# Fitting a minibinder to PrdX deacylase domain-containing protein 1

A phenylalanine on one of the target's strands offers its aromatic ring to the binder, at a site that also holds lysines, arginines and several loops. The target is PrdX deacylase domain-containing protein 1 from Euacanthomorphacea, and its partner is a helical, 83-residue minibinder.

Target sequence: MSEDLRAELEKYLQSLNIQTTCVEHPPVFTVEEMMPHLQDVSGAVTKNLFLKDKKKKGLWLVSARHDRQVNLSDLAKKLGVGSGNLRFADEATMLEKLKVGQGCATALALLFDRDQSVKFVLDRDLVEGGHEMVCFHPMTNAATMGLRPDDLLRFLKETGHEPVLESFTSD

Starting binder: QSVLERLEDANQRFTLKMYKGESVDKEFEELKAYIEEAERLGDKKSLRDMYFDLYQLLENFTNPKNSEKLRELMRLVERALAN

The predicted pose of the binder on its target:
């Protein structure tokens, strides 16, 4: 249940002494739906993409600033994935590995990738761009949780998901 | 080339043309044909997988050229799943 997983996430963050903020809102499925609910939130809002390497069956999660257009061909080159092989992964795999489904992809779900089978790409701006907070869904698309960039990096290290930092352009 | 491989290739061409702002009319018709065939065969798994791919593509674009074709495909899949 997503409520149980959110509680487990929050307990884990508390165990690391990570302070968070949280906004409750109706379920959202796109950045376009999400942004009206976050107008008063201080911090960078993210989008999260779950990808596969079609040939080698590798899995990637990408967290980028909400206004980025993530070009899969360009990203594949940067990650050493064969041309045309970086594709969106299916929902069954996302549920299996990250315990979340449509609309709920989040870097915070990496807590539940216990065998570190999902590799992680992080938009460099989210941690080097001077943002006070970076925002993610906390296992549900009915809420948006903010945490400090340094705390995000510590969470990623503690869960075994050291990120590949990449630069993206906005549309 | 298997049916799944042809579908994945059509999805990839659709995606690349969305990035380039090029016409997706050919790929739209190919994907629509796959949706219709999956509906005829009762292949709900293929329909759900396609919906999720289209959803992830929609989420990636914040200023979507051709977004109307993408949203139409999503509506077609939704209708096919409701049957």
């Amino acid at each position: 249940m997503s409520e149980d997983l959110r509680a487990e996430l929050e307990k884990y963050l508390q165990s690391l002494n990570i302070q968070t903020t949280c906004v409750e809102h109706p379920p959202v499925f796109t950045v376009e739906e999400m942004m009206p609910h976050l107008q008063d939130v201080s911090g960078a809002v993210t989008k999260n993409l779950f990808l596969k390497d079609k040939k080698k069956k590798g899995l990637w999660l990408v967290s980028a600033r909400h206004d980025r257009q993530v070009n899969l061909s360009d990203l594949a080159k940067k990650l050493g994935v064969g041309s045309g092989n970086l594709r969106f992964a299916d929902e069954a795999t996302m549920l299996e590995k990250l315990k979340v489904g449509q609309g709920c992809a989040t870097a915070l779900a990496l807590l539940f990738d216990r065998d570190q089978s999902v590799k992680f790409v992080l938009d460099r701006d989210l941690v080097e761009g001077g943002h006070e907070m970076v925002c993610f869904h906390p296992m549900t698309n009915a809420a948006t949780m903010g945490l400090r960039p340094d705390d995000l990096l510590r969470f990623l290290k503690e869960t075994g998901h050291e990120p590949v930092l990449e630069s993206f352009t906005s549309d | 080339q298997s049916v799944l491989e042809r579908l994945e290739d059509a999805n990839q061409r659709f995606t690349l043309k969305m990035y380039k702002g090029e016409s997706v009319d050919k790929e739209f018709e190919e994907l629509k044909a796959y949706i219709e065939e999956a509906e005829r065969l009762g292949d709900k798994k293929s329909l759900r997988d396609m919906y999720f791919d289209l959803y992830q593509l929609l989420e990636n674009f914040t200023n979507p050229k051709n977004s109307e074709k993408l949203r139409e495909l999503m509506r077609l899949v939704e209708r096919a799943l409701a049957n």

Every structure and binding outcome here comes from computation rather than experiment. Each trial changes binder residues in the best design so far, called the reference.

## 1. Leucine 57 to alanine

Would this change be expected to mature affinity?

Result: Yes, predicted affinity rises greatly, and alanine is carried forward. Both side chains rest against the target's strand phenylalanine, Phe88, from helix 3. Alanine's small methyl group may let the helix settle more comfortably, even though binder Glu8 loses its links to target Lys54 and Arg87.

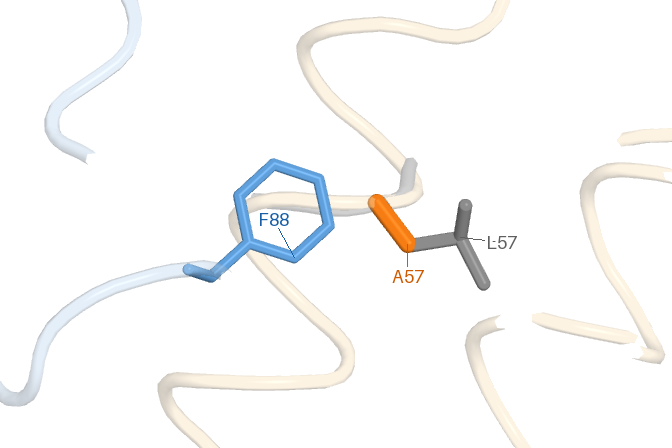
Leucine 57 to alanine beside target Phe88, with the old side chain gray, the new one orange and target residues blue. Dashes in these pictures mark polar contacts in a single prediction; the text follows the consensus of the predictions, so the two can differ.

## 2. Glutamate 59 to arginine

Is this variant a tighter or looser binder than the reference?

Result: Far looser in the prediction, so glutamate stays. On helix 3, glutamate only grazes target Lys47 and Asn48, whereas arginine hydrogen-bonds to the backbone of target Gly103. Placing a positive charge near Lys47 may cost more than that bond returns.

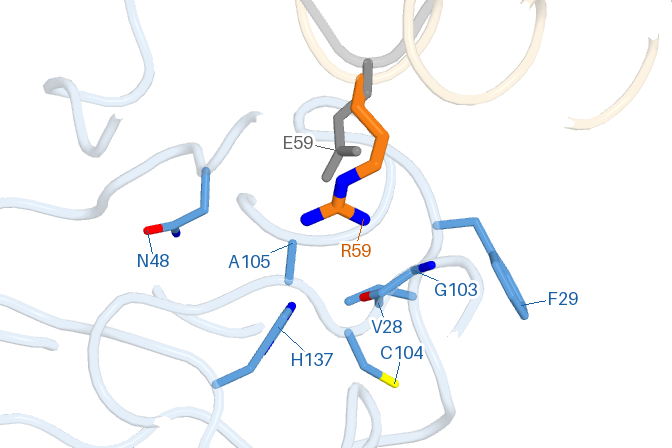
Glutamate 59 to arginine, with target Phe29, Asn48 and Gly103.

## 3. Glutamate 8 to aspartate, tyrosine 19 to proline

Does this pair make a stronger binder?

Result: No, modelled binding is much weaker, and both are dropped. Aspartate forms salt bridges with target Lys54 and Arg87, and proline keeps tyrosine's contact with target Gln69. Those contacts don't explain the loss. Proline may distort helix 1, which carries both changes, but neither is tested alone.

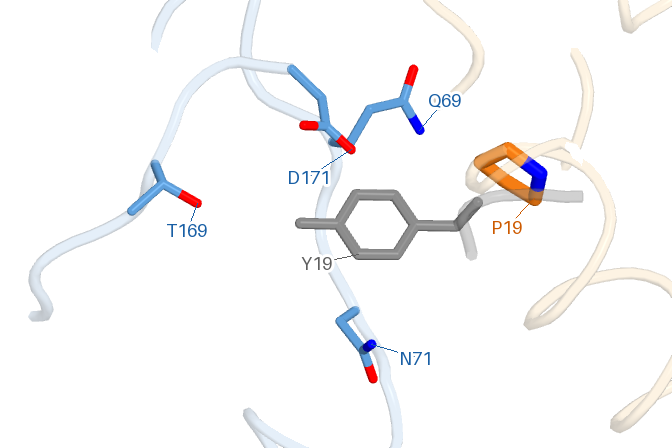
Tyrosine 19 to proline, with target Gln69 and Asn71.

## 4. Asparagine 60 to aspartate

Would this change make binding worse or better?

Result: Far worse, by prediction, so asparagine remains. From helix 3, it lies against target Leu49 and Val70 and makes backbone hydrogen bonds with Lys47 and Val70. The variant cannot be placed reliably on the target. Aspartate is similar in size, so its charge or lack of a side-chain hydrogen-bond donor may be responsible.

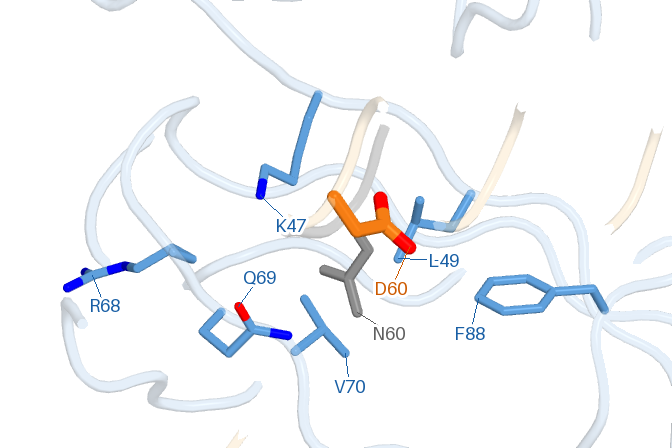
Asparagine 60 to aspartate, laid onto the earlier design's pose, with target Lys47, Leu49 and Val70.

## 5. Tyrosine 51 to glutamine, glutamate 59 to valine

Do these helix 3 changes improve on the reference?

Result: No, they are a predicted step backward and are not kept. Glutamine, like tyrosine, only brushes target Gln102. Valine meets target Leu49 and gains a backbone hydrogen bond with Lys47, but binder Tyr55 loses its bonds to the backbone of target Phe29 and Gly103. That loss could explain the decline, and either change might cause it.

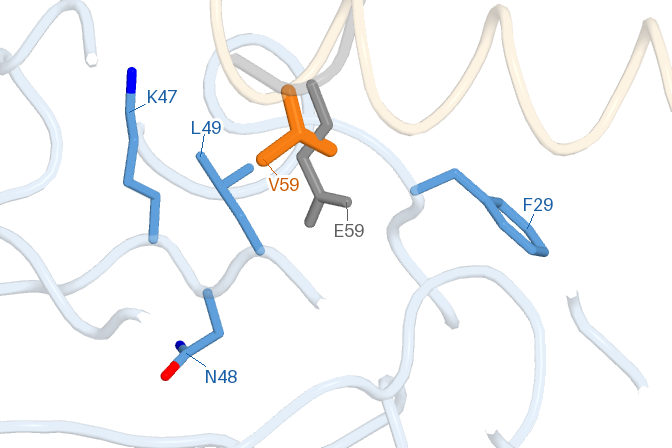
Glutamate 59 to valine, with target Lys47, Asn48 and Leu49.

## 6. Glutamine 12 to lysine

Would this count as an affinity-maturing change?

Result: No, computed affinity erodes sharply, and the reference stands. Glutamine, on helix 1, hydrogen-bonds to target Arg87 and the Leu86 backbone. With lysine, no dependable binding arrangement emerges, perhaps because Arg87 repels its positive charge.

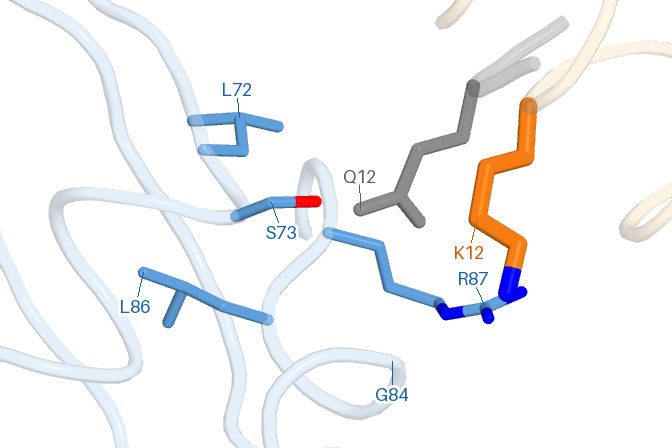
Glutamine 12 to lysine, with target Leu86 and Arg87.

## 7. Leucine 16 to lysine, asparagine 60 to tyrosine

Does this pair tighten or loosen binding?

Result: Predicted binding is much looser, and neither change survives. Leucine, on helix 1, lightly touches target Asn71 and Ser73, while the variant's position on the target is uncertain. Tyrosine may be too bulky for asparagine's place beside target Val70, though lysine could also contribute.

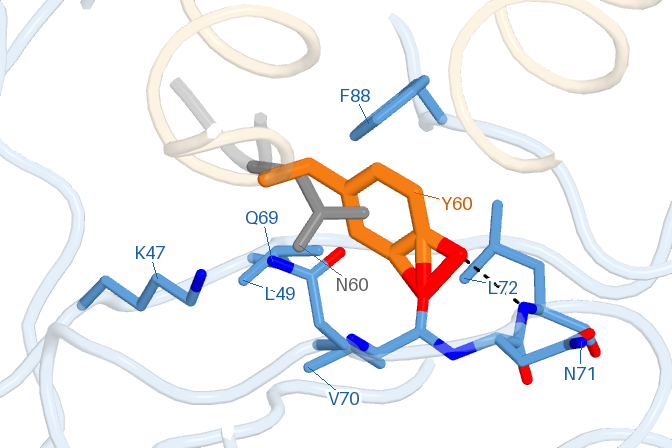
Asparagine 60 to tyrosine, with target Lys47, Leu49 and Val70.

## 8. Asparagine 63 to aspartate

Is this variant a stronger binder than the reference?

Result: No, it is modelled as about equivalent and is not adopted. This loop position goes from no lasting contact to skimming target Gln69, and binder Glu59 gains a backbone hydrogen bond with target Lys47. The new charge probably sits too near the rim to matter.

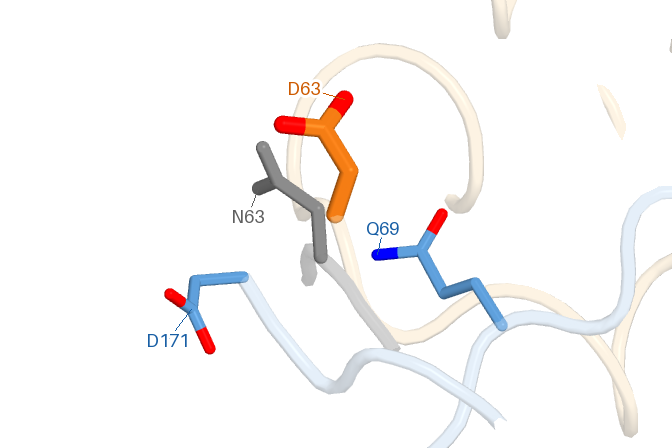
Asparagine 63 to aspartate, with target Gln69 and Asp171.

## 9. Glutamine 56 to tryptophan

Would the binder fare worse or better with this change?

Result: Much worse in the model, so glutamine stays. Both residues touch target Phe88 from helix 3 and hydrogen-bond to the Ala89 backbone. Tryptophan also reaches target Leu49, Phe50, Met94 and Ala105, but binder Ala57 parts from Phe88, and binder Thr62 from target Asp67. The large ring may prop the interface apart.

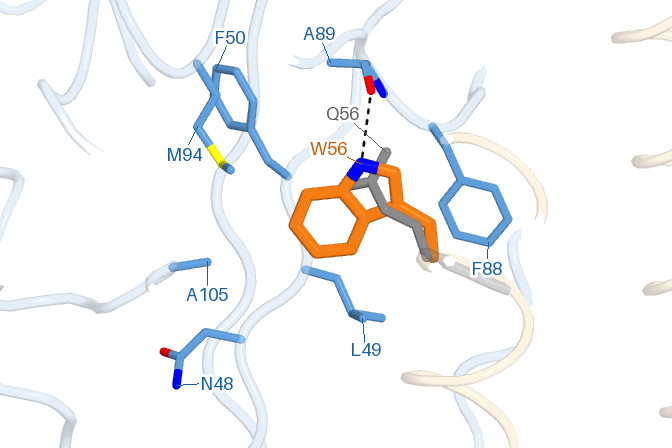
Glutamine 56 to tryptophan, with target Leu49, Phe50, Phe88 and Met94.

## 10. Asparagine 60 to glutamate

Is this variant an improvement over the reference?

Result: No, it is a large predicted step backward and is discarded. No trustworthy placement on the target emerges. Aspartate, glutamate and tyrosine (the last in a pair) all fare this way, suggesting that the spot beside target Lys47 and Val70 suits a short, neutral amide.

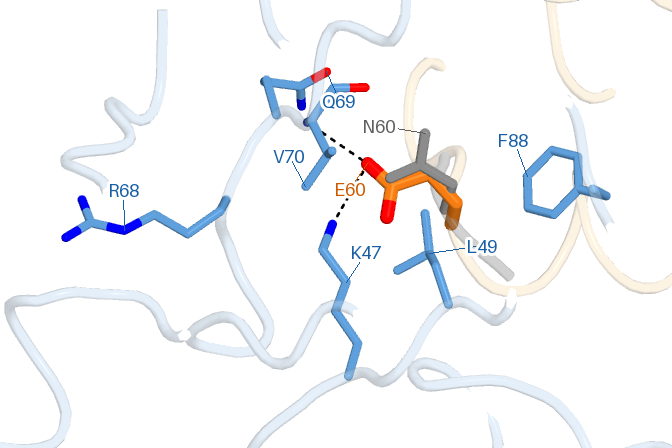
Asparagine 60 to glutamate, with target Lys47, Leu49 and Val70.

## 11. Glutamine 12 to tyrosine

Is this change expected to mature affinity?

Result: Yes, predicted affinity rises, and tyrosine joins the reference. It trades glutamine's hydrogen bonds for packing against target Leu72, Gly84 and Arg87. A neutral ring can lie along both leucine and arginine, which may explain why it outdoes glutamine where positively charged lysine does not.

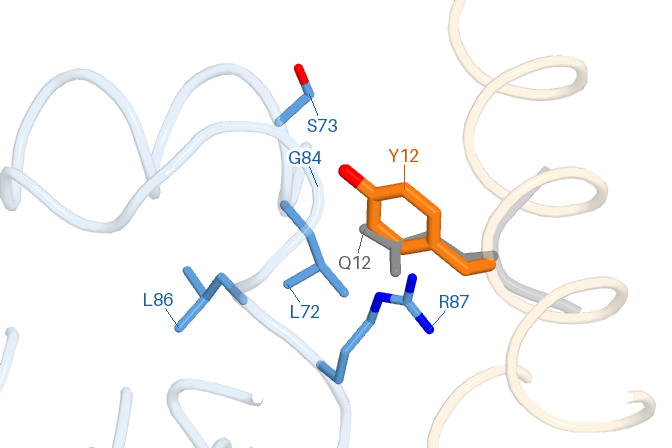
Glutamine 12 to tyrosine, with target Leu72, Gly84 and Arg87.

## 12. Tyrosine 19 to phenylalanine, tyrosine 51 to phenylalanine

Is binding tighter or looser without these two hydroxyl groups?

Result: Neither; computed affinity roughly matches the reference, which keeps both tyrosines. Binder position 19 loses hydrogen bonds to the backbone of target Val70 and Leu72 but still lies against Val70 and Asn71. Binder position 51 still meets target Gln102. The rings seem to matter more than their hydroxyls.

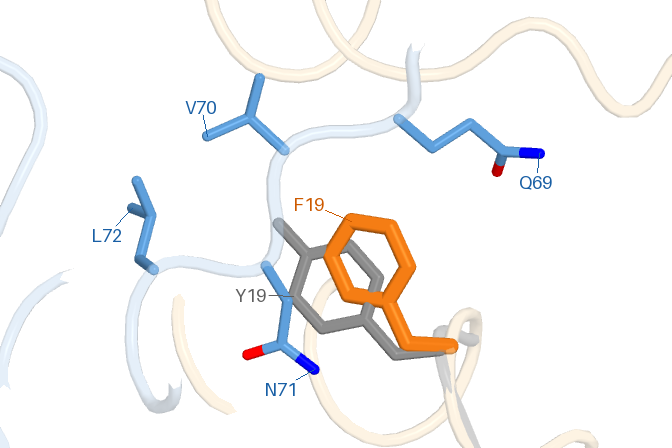
Tyrosine 19 to phenylalanine, with target Gln69, Val70, Asn71 and Leu72.

## 13. Leucine 41 to glutamine

Does this change give a stronger binder?

Result: No, predicted binding is about the same, and leucine stays. Neither side chain makes consistent contact with the target from helix 2. Binder Tyr55 stops packing against target Gly103, at no evident cost.

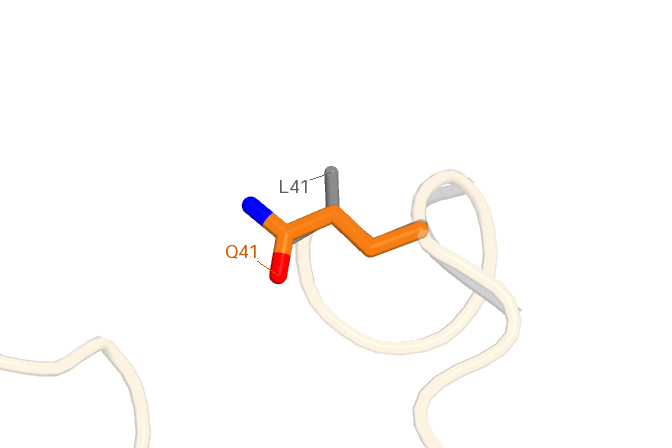
Leucine 41 to glutamine, with no target residue close enough to draw.

## 14. Phenylalanine 52 to tyrosine, phenylalanine 61 to lysine

Would this pair make binding worse or better?

Result: Far worse, as modelled, and both are dropped. On helix 3, binder Phe52 nestles among target Ala89, Asp90, Glu91, Met94 and Gln102, whereas tyrosine retains only Gln102. Binder Tyr51, Asp53 and Tyr55 lose packing too, and the loop lysine scarcely reaches target Gln69, which phenylalanine rested against. The added hydroxyl may fit poorly, but its effect cannot be separated from lysine's.

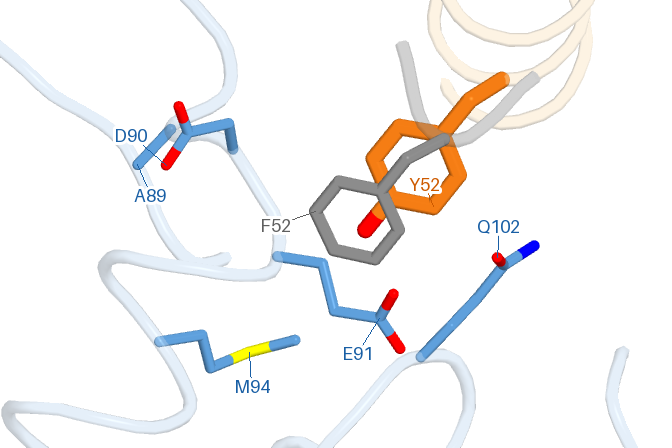
Phenylalanine 52 to tyrosine, with target Ala89, Asp90, Glu91, Met94 and Gln102.

## 15. Threonine 15 to aspartate, phenylalanine 61 to asparagine

Is this pair an improvement over the reference?

Result: Yes, it is a predicted improvement, and both are kept. Aspartate reaches target Phe88 from helix 1, where threonine had no persistent contact. Asparagine only grazes target Lys47 and Gln69, but binder Thr62 now hydrogen-bonds to Gln69, and binder Glu59 rests against Lys47. A smaller, polar residue may let the loop resettle, though neither change can claim the gain alone.

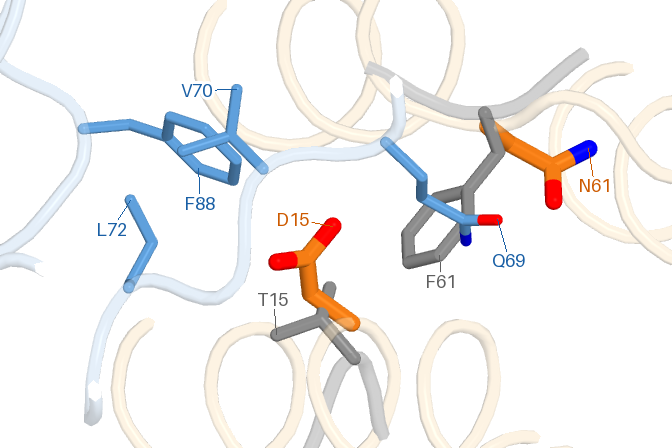
Threonine 15 to aspartate and phenylalanine 61 to asparagine, with target Gln69, Val70, Leu72 and Phe88.

## What the predictions favor

The best design combines leucine 57 to alanine, glutamine 12 to tyrosine, threonine 15 to aspartate and phenylalanine 61 to asparagine. It is predicted to bind far better than the start, with a confidently modelled interface.

Final binder: QSVLERLEDANYRFDLKMYKGESVDKEFEELKAYIEEAERLGDKKSLRDMYFDLYQALENNTNPKNSEKLRELMRLVERALAN

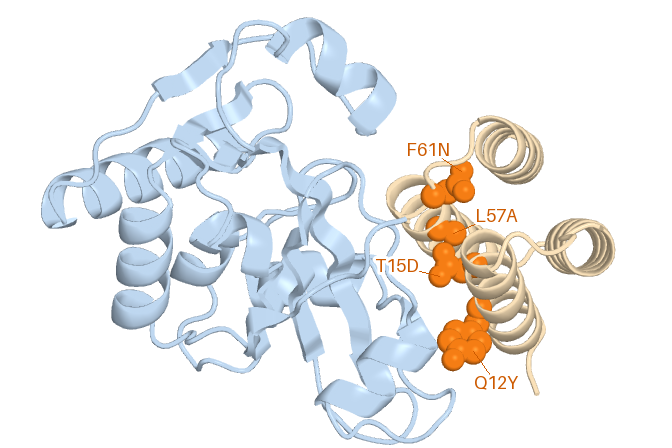
The final complex, with the target pale blue, the binder pale orange and side chains that differ from the start as orange spheres.

The binder's helix 3 carries most of the interface. There the predictions favor a small Ala57 and a slender Gln56 against target Phe88, and the neutral amide of binder Asn60 beside target Lys47 and Val70. They also support keeping binder Phe52 against target Met94, binder Tyr55 bonded to the target backbone, and an acidic binder residue 59 near Lys47.

On helix 1, they favor aromatic rings at position 12, against target Arg87, and position 19, beside target Asn71. Binder Asp15 and Asn61 are favored as a pair.

They disfavor positive charge at binder positions 12 and 59, extra bulk at 56 or 57, and every tested replacement of Asn60. Proline at 19 and tyrosine at 52 also look risky, though each appears only alongside another change.